# Minibinder edits against a bacterial DUF5619 domain-containing protein

Target, the DUF5619 domain-containing protein: MRTINIKLEGEAVDYRQAAELAKSKAEREMPEAMLIAWNDRQRDIHSPSCLKCEIRNEAGWEIYGRNHGGCLRISVNDDDFVFIYGTL

Starting minibinder: GLSRRNIRLLARFLLALLKRAGLKMERRQAAFLVAMVDDFYGESEVNEESIDRLITSLEYDTGLSRSDVREFVDFFSSVYEAENN

In silico complex, binder last:
Amino acid sequence: MRTINIKLEGEAVDYRQAAELAKSKAEREMPEAMLIAWNDRQRDIHSPSCLKCEIRNEAGWEIYGRNHGGCLRISVNDDDFVFIYGTL
Amino acid sequence: GLSRRNIRLLARFLLALLKRAGLKMERRQAAFLVAMVDDFYGESEVNEESIDRLITSLEYDTGLSRSDVREFVDFFSSVYEAENN
Repeated sequence: MRTINIKLEGEAVDYRQAAELAKSKAEREMPEAMLIAWNDRQRDIHSPSCLKCEIRNEAGWEIYGRNHGGCLRISVNDDDFVFIYGTL
Repeated sequence: GLSRRNIRLLARFLLALLKRAGLKMERRQAAFLVAMVDDFYGESEVNEESIDRLITSLEYDTGLSRSDVREFVDFFSSVYEAENN
């Protein structure tokens, strides 16, 4: 899966700021980008919500993203936030 | 799981809640979220803790208030039970 890393400095970054940045980036990289999975490490919240476990050093939300058409992984501030996008 | 008809019904309901709240979402994204909730009901242990986590993640996904997300989840559950009974 292709990964793009974004570093956002200055003010404190929250989920909504990171999500807006990731969405903007994904739409420049692919037509009809759709959010498949994500993780907010600081708040320990992710989507899908039911996949909290790791399997072989991979988080459940990453596995879900890969298995549901995810093709672009956007990391904000060294995985403080991760967004997985696909085209469907 | 849910039929395609009920996935579309629930996606329209979610979009209506978003519109009421002054928010927008593409139909594809709404349908994807409904399918993800369907997977939750079919694959997860449904209890107070897992429902609480689902609601929290849906607040993040949609931008809806917790009460609006709970309204969606309650309706989802009633449709799910009707189809599977």

All structures and outcomes here are predictions from a model, and none has been checked by experiment.

## The binder's helices 2 and 3

The first mutant combined Q29N, D39E, S57D and Y60W, and was predicted to bind far worse than the reference (the best design so far, here the starting one). It could not be placed reliably on the target. In the reference, binder Q29 in helix 2 hydrogen-bonded to the backbone of target L35, while binder Y60 in helix 3 lay against target Y15, W38 and I45. Binder D39 and S57 only grazed the surface. No single edit could be blamed from this mutant.

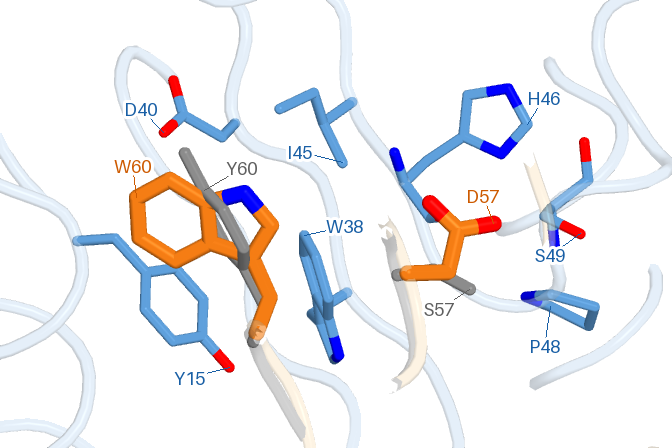
Y60W and S57D overlaid on the earlier pose near target Y15, W38, I45 and H46, with old side chains gray, new ones orange and target residues blue. Here and below, any dashes link polar atoms that lie close in one sampled model; some don't hold up in repeat predictions, and the text doesn't count them.

D39N alone was predicted to weaken binding greatly. The aspartate had just brushed target Y64 and H68, and the asparagine kept no lasting contact, although binder Q29 and F32 now touched target M34 and L88, respectively. The lost charge may have mattered, but such faint contacts did not explain so large a drop.

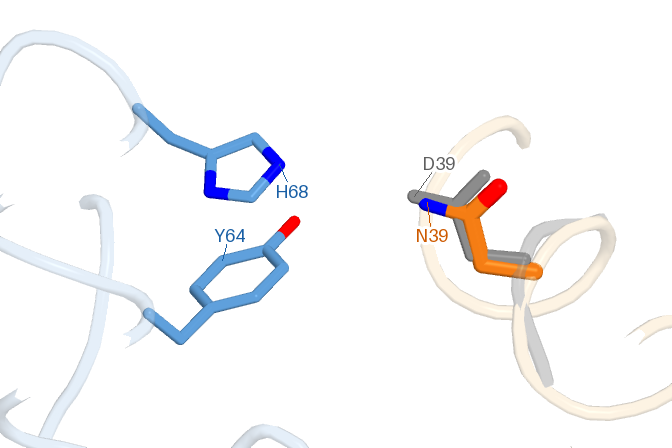
D39N beside target Y64 and H68.

A mutant carrying M25E, Q29R, S44T and Y60R was a much poorer predicted binder. Its position on the target was uncertain. It altered two contacting residues, Q29 and Y60, along with two binder loop residues: M25, which had no regular partner, and S44, which skimmed target C50. Their effects could not be separated.

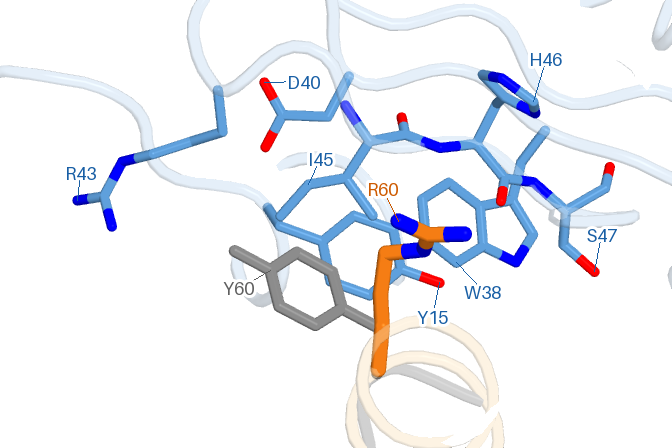
Y60R overlaid on the earlier pose near target Y15, W38, D40 and R43.

T56Y was predicted to diminish binding. Threonine and tyrosine at this helix 3 position both rested on target I45, so the large ring found no new partner. A salt bridge appeared between binder R28 and target E32, and the contacts left the decline unexplained.

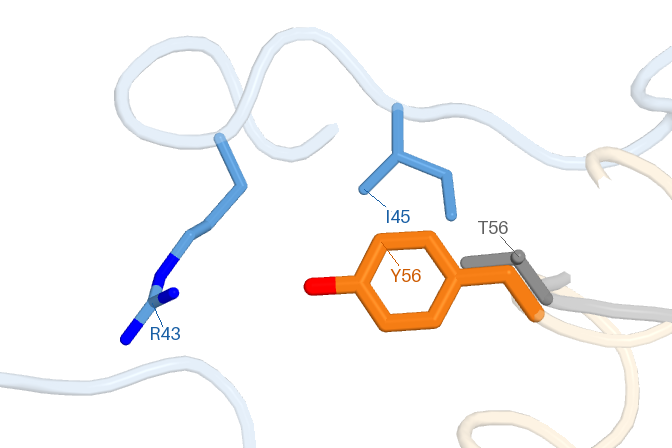
T56Y next to target R43 and I45.

Together, D39K, T56I, S57F and Y60L were predicted to be very damaging. No dependable complex emerged. The edits reversed the charge at 39 and reshaped the stretch of helix 3 facing target W38 and I45. Crowding by F57 or loss of the ring at 60 could each have contributed.

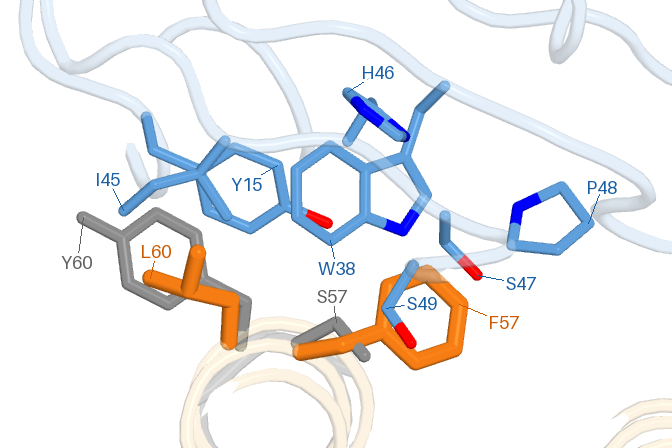
Y60L and S57F overlaid on the earlier pose around target Y15, W38, I45 and H46.

## Around the target's L35 and W38

The Q29W mutant was predicted to bind far worse. Where glutamine had hydrogen-bonded to the backbone of target L35, tryptophan left the whole binding arrangement in doubt. A rigid, bulky ring is probably ill suited to reaching that backbone.

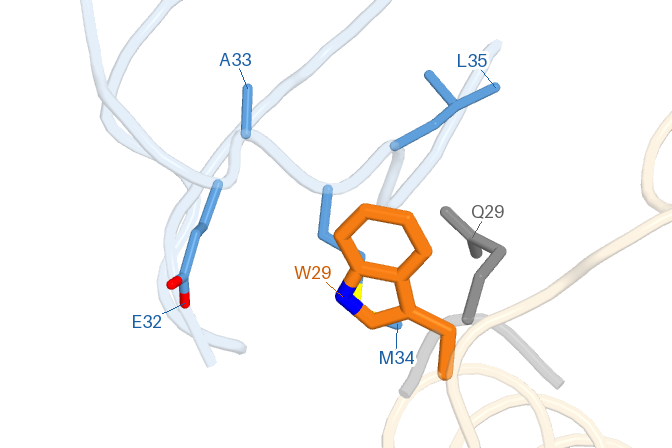
Q29W near target E32, A33, M34 and L35.

Q29N was also predicted to weaken binding sharply. Asparagine leaned against target M34 and binder F32 picked up target L88, but the hydrogen bond to target L35 was gone. Asparagine has the same amide as glutamine on a chain one carbon shorter, which suggested that reach mattered here.

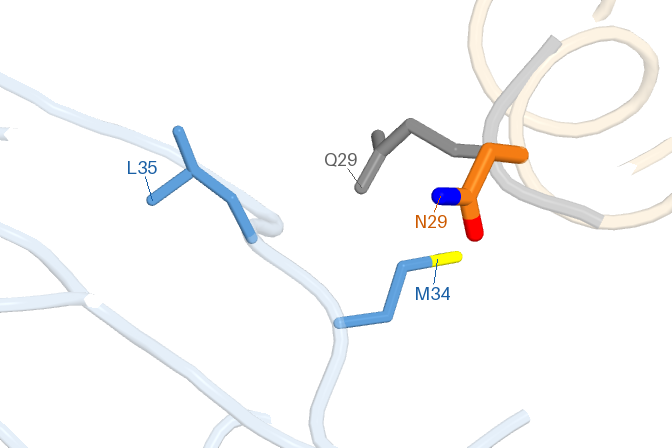
Q29N beside target M34 and L35.

With M36R, R53Q, Y60F and D61Q, the design became a far poorer predicted binder. The model could not settle on a complex. In the reference, binder M36 had covered target P48, and binder D61 had hydrogen-bonded to target W38 and S47. Removing the like-charge pairing of binder R53 with target K52 looked sensible chemically, but any benefit was hidden among the other edits, including the loss of the hydroxyl at 60.

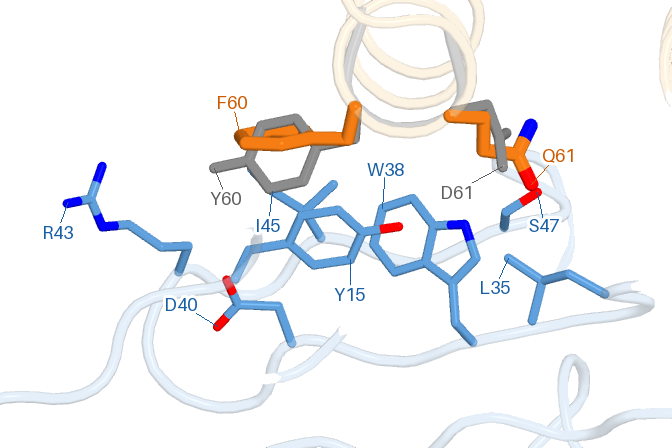
Y60F and D61Q overlaid on the earlier pose near target Y15, L35, W38 and S47.

The combination of F32A, R53A, E59K and D61E was predicted to diminish binding severely. It too lacked a trustworthy placement. Alanine removed the binder ring that had nestled among target M34, I36 and Y64, and glutamate lengthened the hydrogen-bonding side chain at 61. Either was a plausible cause, though the charge changes near target K52 and R16 could not be excluded.

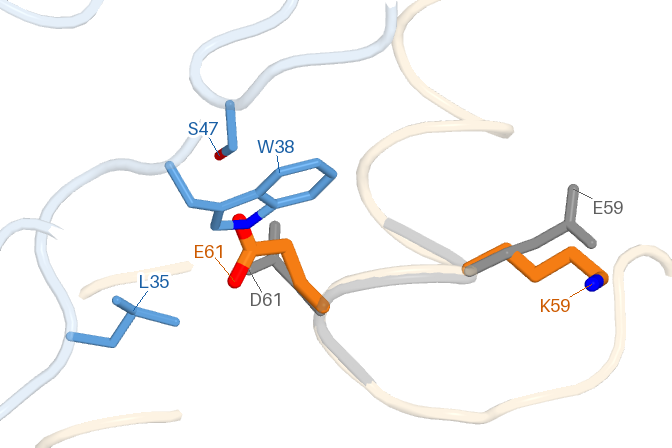
D61E and E59K overlaid on the earlier pose, with target L35, W38 and S47.

Y60W by itself was predicted to be highly damaging. The tyrosine's fit against target Y15, W38 and I45 gave way to an unresolved pose, perhaps because the broader, rigid double ring did not fit there. This edit alone could have accounted for the first mutant's result.

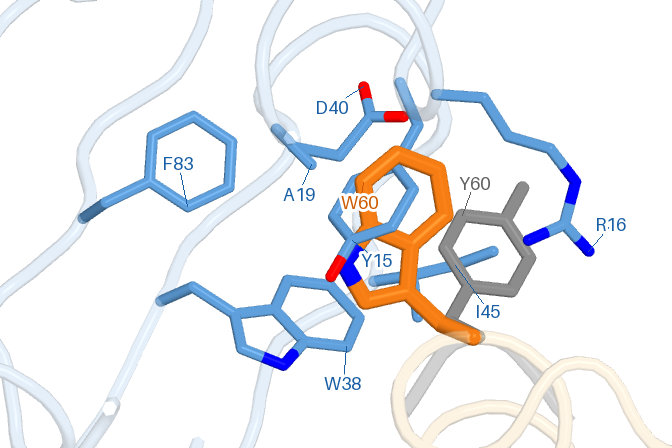
Y60W overlaid on the earlier pose among target Y15, R16, W38, D40 and I45.

Next came R28K, F40Y, S44A and D61G, a set predicted to bind much worse. Its docking was unreliable. Binder R28, in helix 2, had lain along target E32 and M34 and hydrogen-bonded to the E32 backbone. Lysine kept the charge but not arginine's flat, versatile end group, while glycine removed the side chain at 61 and may have loosened helix 3. Those seemed likelier causes than the edits at the marginal positions 40 and 44, but none was isolated.

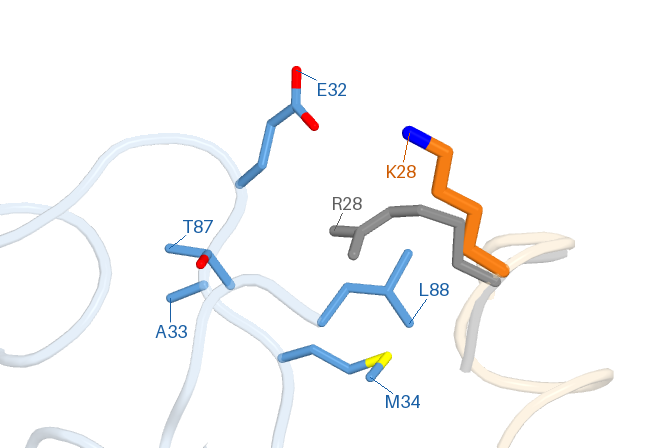
R28K overlaid on the earlier pose near target E32, A33 and M34.

## Helix 2 and the target's M34 and Y64

A mutant with F32Y, D39F, F40A and D61Q was predicted to be tolerated, about level with the reference, and was not kept. Binder Y32 held on to target I36 and reached L88 but left M34 and Y64. Binder F39 now lay against target Y64, and binder A40 met target C50. Binder Q61 touched target L35 and W38, keeping the hydrogen bond to W38 but not to S47.

Elsewhere, binder R28 traded its backbone bond for a salt bridge with target E32, binder Q29 leaned on target L35, and binder S57 bonded to the backbone of target H46. Gains and losses may have cancelled. In this company, at least, neither aspartate was indispensable.

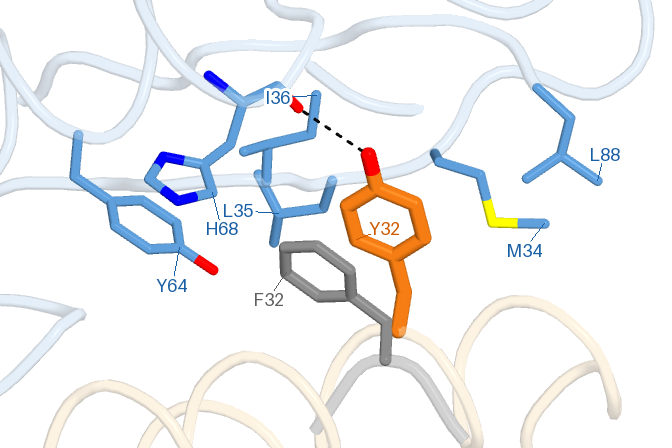
F32Y among target M34, I36, Y64, H68 and L88.

F32M gave a poorer predicted binder. Methionine preserved the contacts with target M34 and I36 but lost Y64. Tyrosine at 32 had lost Y64 too, but alongside F39, which may have made up for it. An aromatic ring seemed to fill this largely hydrophobic patch better than a flexible chain.

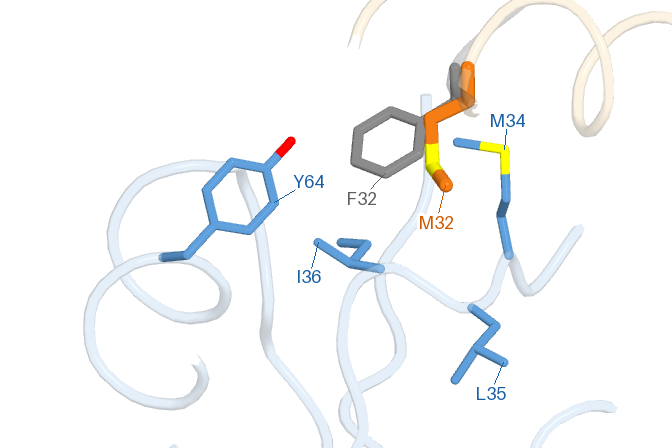
F32M near target M34, I36 and Y64.

A35R was predicted to strengthen binding, and this mutant became the reference. Neither alanine nor arginine at this helix 2 position touched the target consistently. The only new contact was a hydrogen bond from binder R28 to the backbone of target A33, so the benefit may have been indirect.

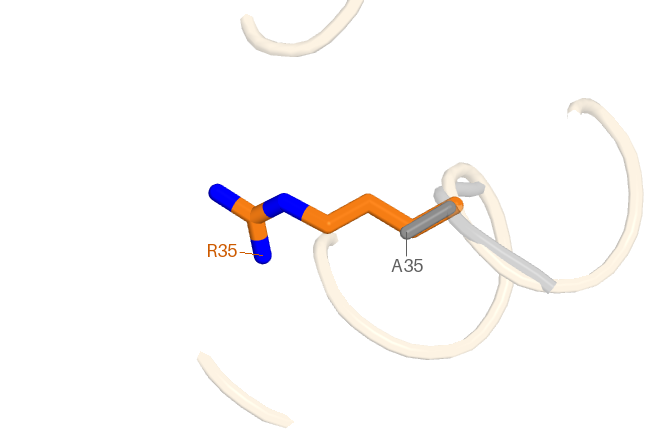
A35R, with no target residue close enough to draw.

Adding Q29R, E43G, S44T and S78K was predicted to boost binding further, and all four were carried into the new reference. Binder R29 retained the hydrogen bond to the backbone of target L35 and also lay along M34 and L35, consistent with a need for a long, flexible donor. Binder F32 gained target H68, and binder D39 formed a hydrogen bond to target Y64. Binder T44 still only skimmed target C50, while positions 43 and 78 made no lasting contact. Q29R offered the most direct explanation, but it was never tested alone.

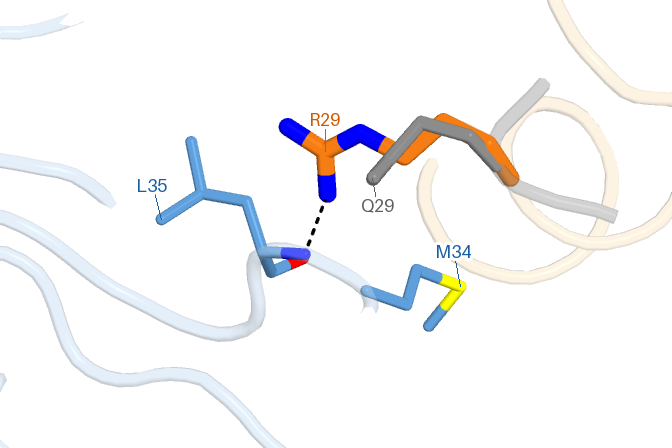
Q29R beside target M34 and L35.

## Position 60 and the edges of the interface

Y60R was predicted to be tolerated, with no clear gain, so tyrosine stayed. Arginine kept contact with target Y15 and W38, gave up I45 and formed a salt bridge with D40, at the price of approaching the positively charged target R43. Binder R28 lost its bond to target A33, binder F32 lost target H68, and binder D61 no longer rested against target W38. The salt bridge may have offset these losses.

Q29R, S44T and Y60R had all been in the third mutant. Their acceptance here cast suspicion on its remaining edit, M25E, although the background had also changed.

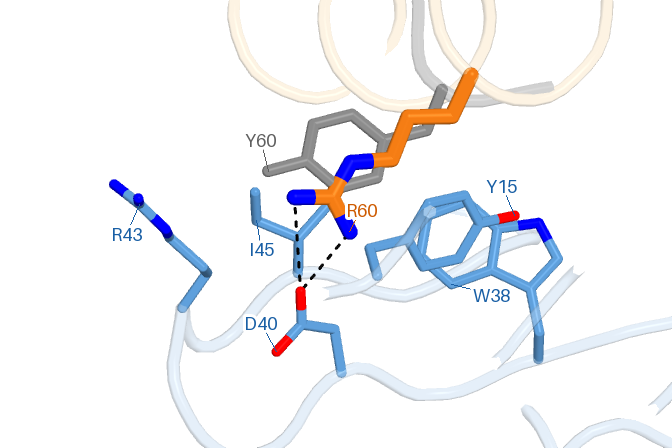
Y60R among target Y15, W38, D40, R43 and I45.

R8E left predicted binding essentially unchanged and was not adopted. This helix 1 position had no persistent target partner with either charge, which fitted the neutral result.

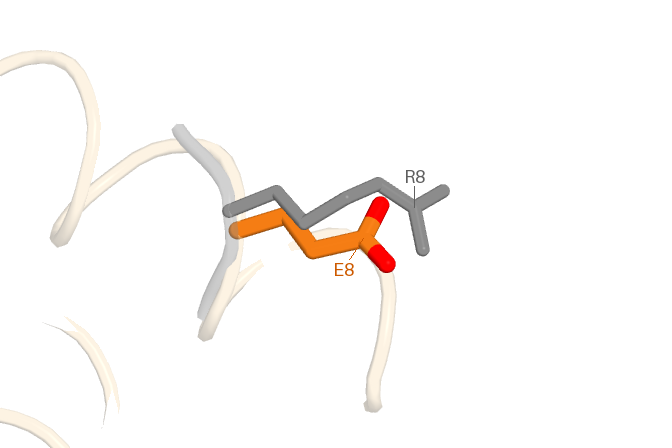
R8E, with no target residue near enough to show.

M36W, D39M, F40H and D61L together were predicted to bind far worse. The mutant had no well-defined position on the target. Methionine and leucine could not reproduce the hydrogen bonds of binder D39 to target Y64 and of binder D61 to target W38 and S47. Tryptophan may also have crowded the space that binder M36 filled by target P48 and Y64. The share of each edit, including F40H near target S49, remained unknown.

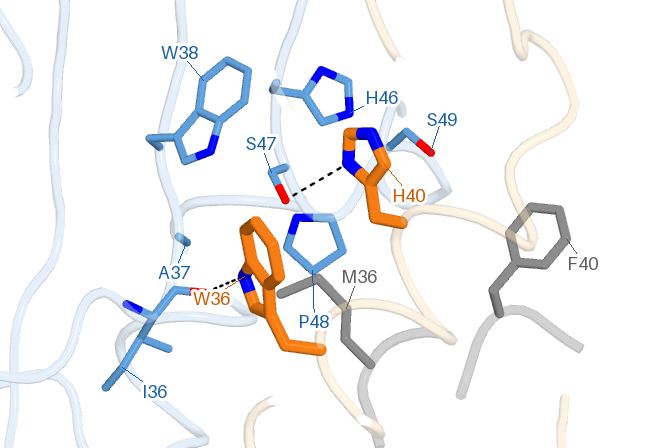
M36W and F40H near target I36, W38, P48 and S49.

V34A was predicted to be neutral, and the reference stood. Although it belonged to helix 2, this binder position engaged the target neither before nor after trimming.

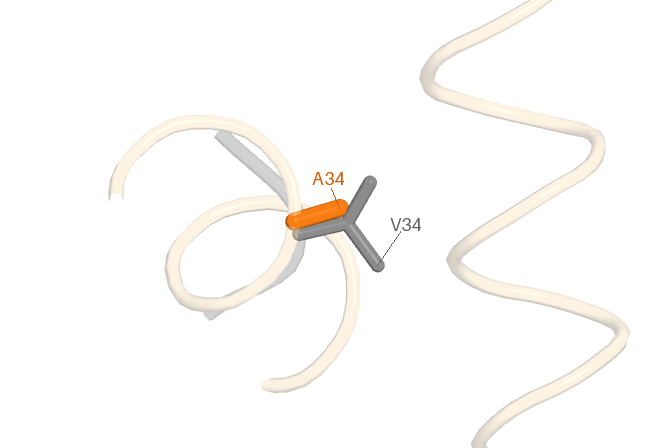
V34A, with no target residue within drawing range.

## What the predictions favor

The best design carried Q29R, A35R, E43G, S44T and S78K. It was a far better predicted binder than the start, with a confidently modelled interface.

Final sequence: GLSRRNIRLLARFLLALLKRAGLKMERRRAAFLVRMVDDFYGGTEVNEESIDRLITSLEYDTGLSRSDVREFVDFFSKVYEAENN

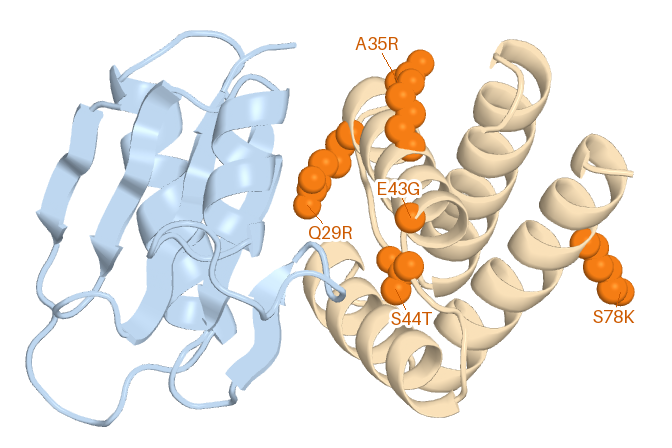
The final complex, with the target pale blue, the binder pale orange and side chains that differ from the start as orange spheres.

The predictions favor a binder whose helix 2 combines backbone hydrogen bonds with hydrophobic cover. R28 bonded to the backbone of target E32 and A33. Position 29 suited a long, flexible donor, glutamine or arginine, reaching the backbone of target L35. Position 32 suited an aromatic ring, with phenylalanine contacting target M34, I36, Y64, H68 and L88. M36 covered target P48 and Y64, D39 bonded to target Y64, and arginine was favored over alanine at 35 despite making no lasting contact.

On helix 3, the predictions favor threonine over tyrosine at 56, against target I45, and tyrosine or arginine at 60, against target Y15 and W38. Position 61 appeared to suit a polar group that bonds to target W38, with aspartate also reaching S47. The binder's S57 and L54 backbone added hydrogen bonds to the target's H46 backbone and S49, respectively. Evidence for 28, 36, 57 and 61 came only from contacts and combined edits.

The clearest things to avoid were tryptophan at 29 or 60, asparagine at 29 or 39 and, less severely, methionine at 32 or tyrosine at 56, each predicted to weaken binding of the starting design on its own. Most mutants that changed several contacting residues at once also fared badly, so the predictions favor preserving this network and extending it cautiously.